# Fitting a helical minibinder to a DUF1330 protein

This site asks a binder to pair with charged side chains while also covering a strand whose surface is partly backbone and partly nonpolar. Covering a polar group strips away its water, a cost that a well-placed partner must repay. The target was a DUF1330 domain-containing protein from Gammaproteobacteria, and the binder was a 64-residue minibinder that met it with two helices and their connecting loop. Structures and outcomes alike came from computational prediction, with nothing measured in an assay.

Target sequence: MAVIMVSTLKVKDWDLLAEYRKGAGPIVRGHGGELLGRSNAPECLHGTPADSVVLFRFPSREAVDVWLNDPEYAKLKPLRDRAADITLLVIDAPAP

Starting binder: SLEDMSLEELAELAEEIALDISQLMKEIPRAIRRGQPKNNIKGTAKEIKNLQDDYEEVVKQILS

The two are predicted to dock like this:
Amino acid sequence: MAVIMVSTLKVKDWDLLAEYRKGAGPIVRGHGGELLGRSNAPECLHGTPADSVVLFRFPSREAVDVWLNDPEYAKLKPLRDRAADITLLVIDAPAP
Amino acid sequence: SLEDMSLEELAELAEEIALDISQLMKEIPRAIRRGQPKNNIKGTAKEIKNLQDDYEEVVKQILS
């Protein structure tokens, strides 16, 4: 069953984030991640604002775990953590 | 890697990159009107440049 991964970011360094995303994008796509939408200027209508938001569809919940445990992605985690405080959430999605 | 992709897959990737670039370019004037910090705008501009480089690499693979 397909899932949607929601990423909300509190950005510490926008240059490092762009560097991280250049490396991470191909890896996410290699695990079947499909970009549904993103913003580096999300409008906060209520509550705690995020600096950036990204939504990906994955073909399964397992595909998210396989991506998160990919050794090539692991090389980018120090850069990711220097760039931003990230929250990753997963919800069920209808089949495409 | 791009070398393992079919021509149809490369075309779909190129389209996805182009749409992502378009979305981010529209955000810059919106961010200015909302008073977003200049560092946010610079970050978005850098991501656009990185995506433009990615698009070029996809086109090179298509033409190879």

At the start, binder helix 1 followed the target's strand from L35 to S39, with binder D20, Q23 and L24 gathered around target R38. Helix 2 faced the target's helical residues from W14 to K22, and the binder's loop lay against target A41. Each variant below was made from, and compared with, the best design up to that point, called the reference.

## Helix 1 and the target's strand

The change E16K, in binder helix 1, left the modelled interaction about as strong as before. The glutamate had only grazed target R29 and L35, whereas the lysine rested against target E34. Tolerance of a charge reversal suggested that this position contributed little, and the starting design remained the reference.

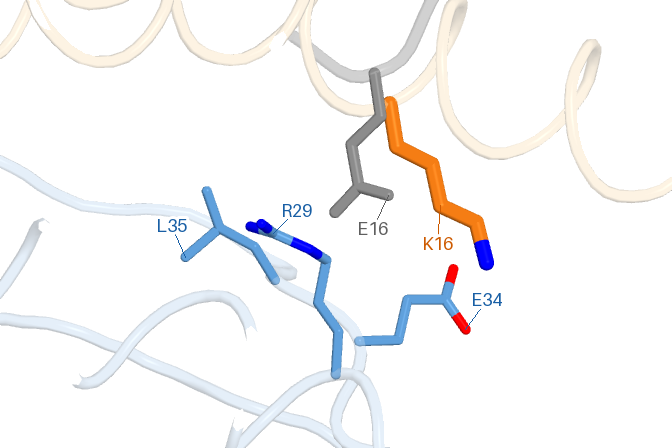
Binder change E16K, with the old side chain in gray, the new one in orange and target R29, E34 and L35 in blue. Dashes in these pictures mark polar contacts in a single prediction; only those that persist from model to model count as bonds in the text.

With Q23F, farther along the same helix, the modelled interaction got stronger. The glutamine had made a hydrogen bond to the backbone of target R38, while the phenylalanine lay across target L35, L36, G37 and R38. Glycine leaves room for a flat ring to approach a strand, and covering that surface probably outweighed the lost hydrogen bond. This variant became the reference.

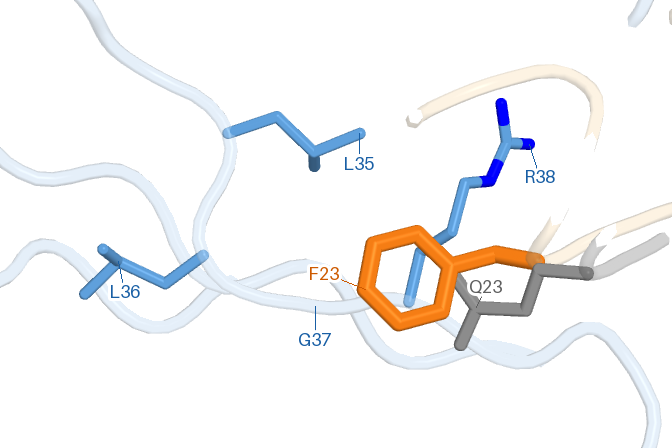
Binder change Q23F beside target L35, L36, G37 and R38.

At the neighbouring binder position, L24Q made the modelled interaction much weaker and was dropped. The leucine had rested against target R38, but with glutamine the binder could not be placed reliably, so there were no new contacts to interpret. A polar amide may have been a poor substitute for a hydrocarbon surface beside the arginine.

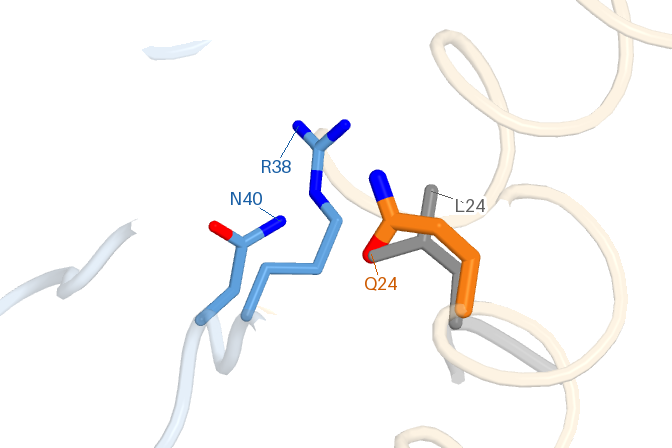
Binder change L24Q with target R38 and N40.

E16P, back at position 16 of helix 1, made no appreciable difference to the modelled interaction. The proline settled against target R29, which the glutamate had scarcely reached. Proline usually strains a helix, yet no net penalty appeared here, again suggesting an undemanding position. The reference kept its glutamate.

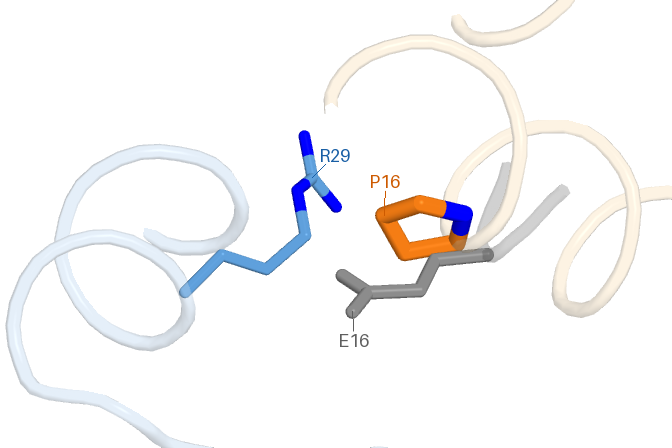
Binder change E16P next to target R29.

The modelled interaction weakened sharply with L24D in helix 1. The reference had held its leucine against target R38, whereas the aspartate variant gave no dependable arrangement of the complex. An acid might seem a natural partner for arginine, but it apparently could not replace the nonpolar contact, and the leucine stayed.

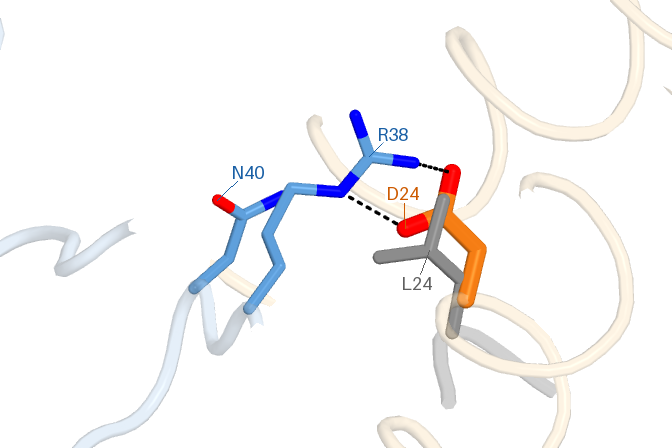
Binder change L24D with target R38 and N40.

## Both helices around target R38 and N40

Shortening an acid in binder helix 2, through E47D, weakened the modelled interaction. Like the glutamate, the aspartate formed salt bridges with target R21 and R38 and a hydrogen bond to target N40, but it no longer fitted closely against target A18 and R21. The extra methylene therefore seemed to matter for packing. Binder N50 gained a hydrogen bond to the backbone of target A18, which did not rescue the variant, and E47 was retained.

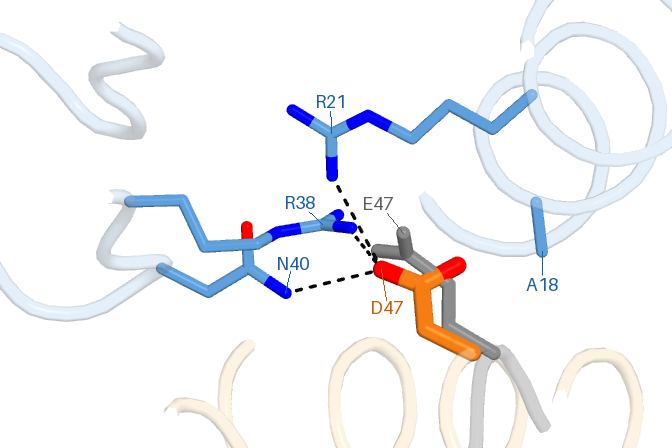
Binder change E47D among target A18, R21, R38 and N40.

L24F, in helix 1, gave a far weaker modelled interaction and was set aside. Once the leucine beside target R38 became phenylalanine, the binder's placement was uncertain. Because phenylalanine is also nonpolar, the result suggested that leucine's size and branched shape mattered along with its hydrophobicity.

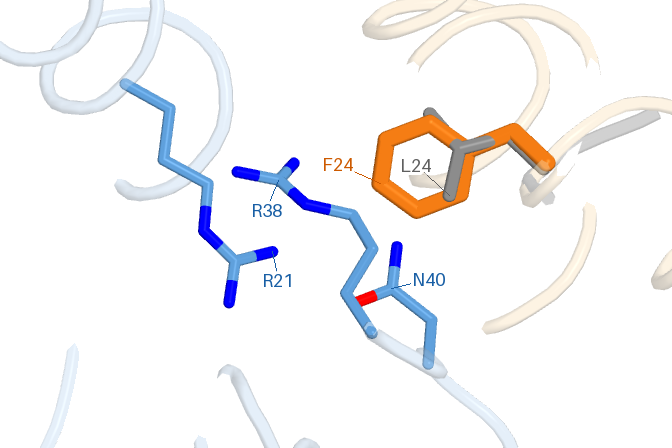
Binder change L24F with target R21, R38 and N40.

The paired changes N40F/K46E in helix 2 left the modelled interaction weaker. Binder N40 had touched and hydrogen-bonded to target W14; the phenylalanine lost that bond and lay against target W14, N40 and A41. At binder position 46, glutamate kept the lysine's contact with target A18 but brought a negative charge close to target D15. Elsewhere, salt bridges appeared from binder K42 to target D15 and from binder D54 to target R29. Either the lost hydrogen bond or the repulsion could have been responsible, since neither change was tested alone. Neither was kept.

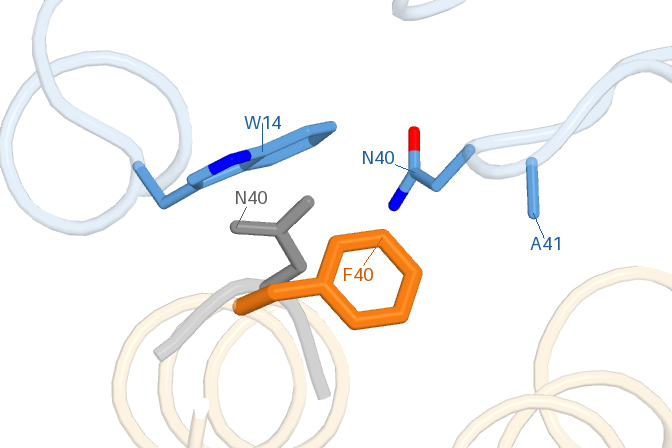
Binder change N40F with target W14, N40 and A41.

Shortening an acid in binder helix 1, through E27D, strengthened the modelled interaction. The aspartate preserved the glutamate's hydrogen bonds to target S39 and the backbone of target N40, and its packing extended from S39 to include N40. The shorter side chain may have allowed a closer fit where the target's strand turns into a loop. E27D joined Q23F in the reference.

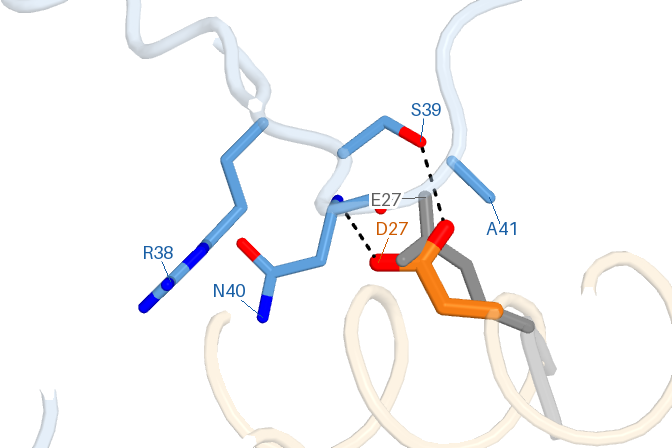
Binder change E27D beside target R38, S39, N40 and A41.

## The target's charged side chains

After D53E, toward the end of binder helix 2, the modelled interaction was essentially unchanged. The aspartate had made no lasting contact with the target, and the longer glutamate only brushed target K22. Binder D54 gained a salt bridge with that lysine, but exposed ion pairs compete with water and often yield little. The reference stayed as it was.

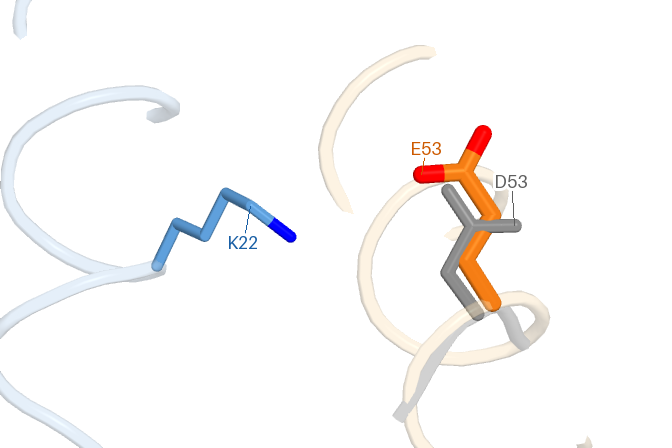
Binder change D53E near target K22.

L24D, now made in the reference carrying Q23F/E27D, again left the modelled interaction much weaker. This time the contacts could be read: the aspartate formed a salt bridge with target R38 in place of the leucine's packing. Binder F23 also lost contact with target L36, while binder D54 paired with target K22. The new ion pairs apparently could not compensate for a poorer fit along the strand, and the change was rejected.

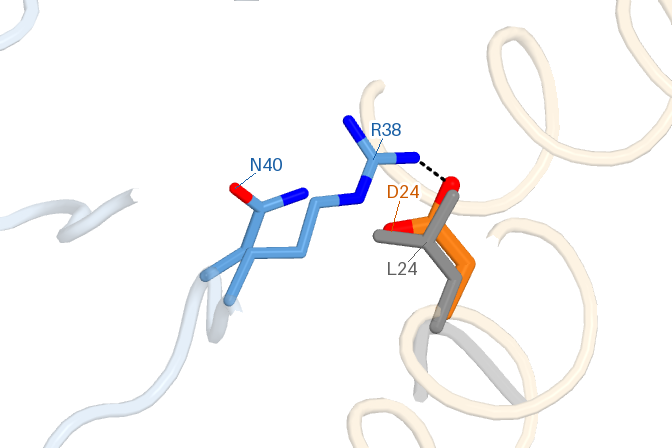
Binder change L24D alongside target R38 and N40.

The modelled interaction held roughly steady with K46R in helix 2. Arginine lay against target A18 just as lysine had, and binder D54 again picked up a salt bridge with target K22. The two long, positive side chains seemed interchangeable here, and lysine remained in the reference.

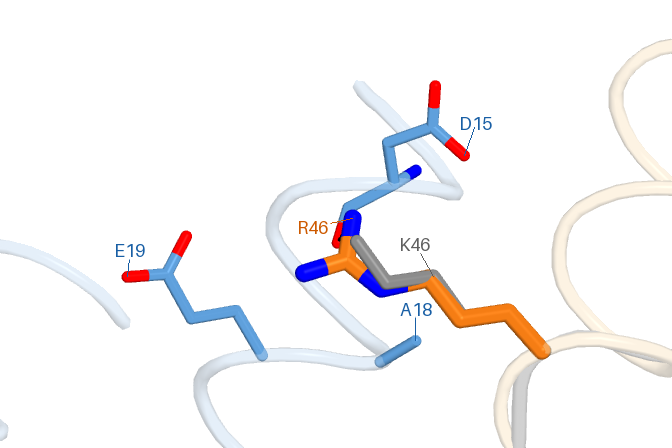
Binder change K46R with target D15, A18 and E19.

D20L, in helix 1, greatly weakened the modelled interaction. The aspartate had touched target L35 and formed a salt bridge with target R38; the leucine touched both residues but offered no charge. Binder F23 lost its contact with target L36, although binder D54 gained a salt bridge with target K22. Covering R38 while removing one of its acidic partners was probably costly, and D20 was retained.

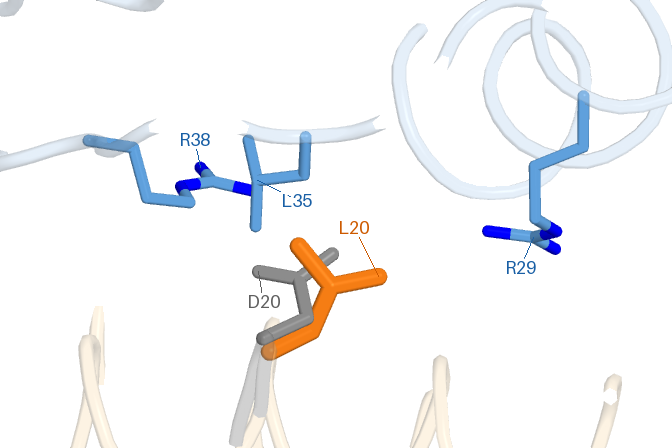
Binder change D20L with target R29, L35 and R38.

## The binder's loop and the ends of helix 2

With N39S, near the beginning of binder helix 2, the modelled interaction grew stronger. Asparagine and serine each only skimmed target W14, so the local contacts did not explain the result. Farther along the helix, binder K46 gained packing and a salt bridge with target D15, which may have reflected a small shift in the helix. N39S was carried into the reference.

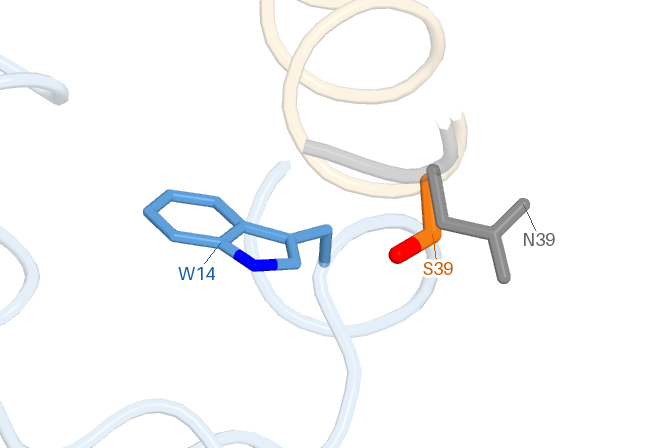
Binder change N39S near target W14.

Repeating D53E on this reference left the modelled interaction at about the same strength. The aspartate had lacked a steady partner, and the glutamate now formed a salt bridge with target K22. Even that direct pairing seemed to add little, so the change was not adopted.

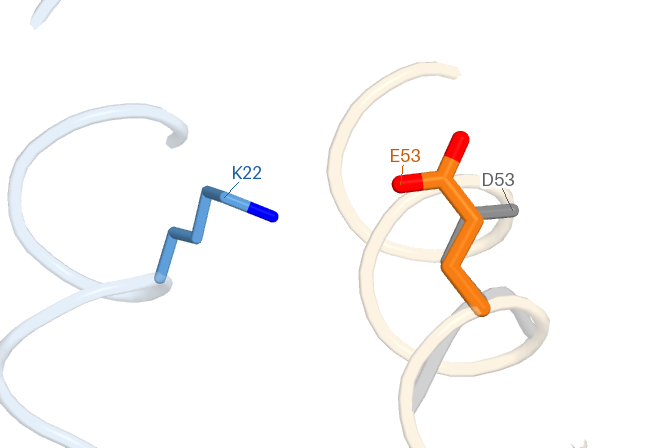
Binder change D53E with target K22.

Q36L/D54E, combining a change in the binder's loop with one late in helix 2, produced a stronger modelled interaction. The glutamine had made no persistent target contact, whereas the leucine sat against target A41, a suitable nonpolar partner. The aspartate had only grazed target K22 and R29, whereas the longer glutamate formed a salt bridge with R29. Binder R34 also gained a hydrogen bond to the backbone of target P42. Either change or both could have accounted for the gain, and both entered the reference.

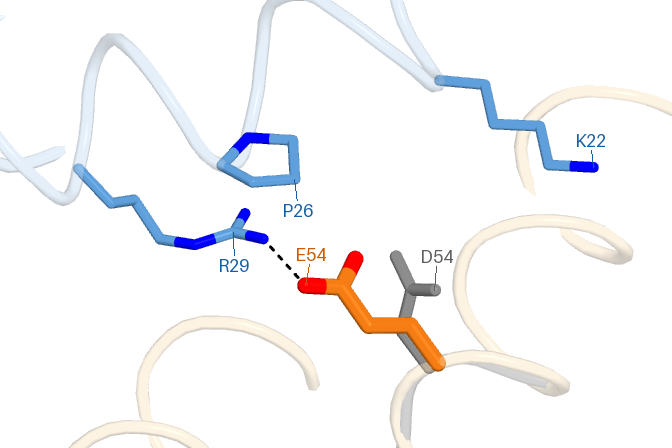
Binder change D54E with target K22, P26 and R29.

## The whole interface

The best design carried Q23F/E27D/Q36L/N39S/D54E. Its modelled interaction was far stronger than that of the start, and its interface was predicted with confidence.

Final binder: SLEDMSLEELAELAEEIALDISFLMKDIPRAIRRGLPKSNIKGTAKEIKNLQDEYEEVVKQILS

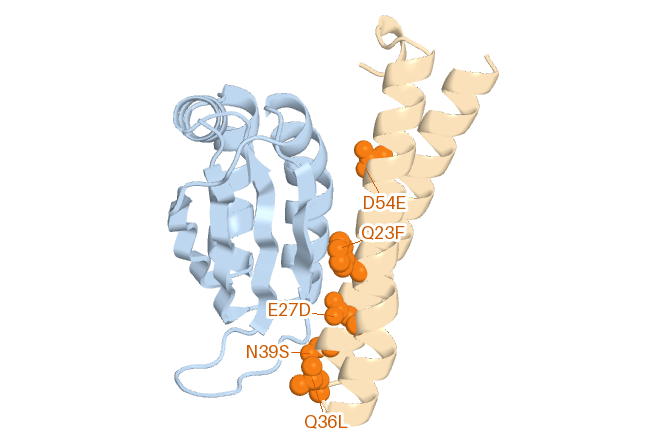
The whole final complex, with the target in pale blue, the binder in pale orange and the side chains that differ from the start as orange spheres.

The predictions favoured a binder that surrounded target R38 with both charge and closely fitting nonpolar surface. That meant aspartate at binder position 20, an aromatic ring at 23 to cover the strand, leucine at 24, and glutamate at 47, long enough to pack while pairing with target R21 and R38. At binder position 27 the shorter aspartate was preferred against target S39 and N40, so the best length for an acid depended on its location.

Around that centre, the predictions favoured serine at binder position 39, for unclear reasons, and leucine at 36 together with glutamate at 54, supported only as a pair. Lysine and arginine served about equally at 46, while the changes tried at 16 and 53 made little difference.

The predictions weighed most heavily against a polar, acidic or aromatic replacement for binder L24 and against exchanging the charge of D20 for leucine. They also disfavoured shortening binder E47 and the combination N40F/K46E. A new salt bridge was by itself a poor guide to a stronger modelled interaction, especially when packing along the target's strand was lost with it.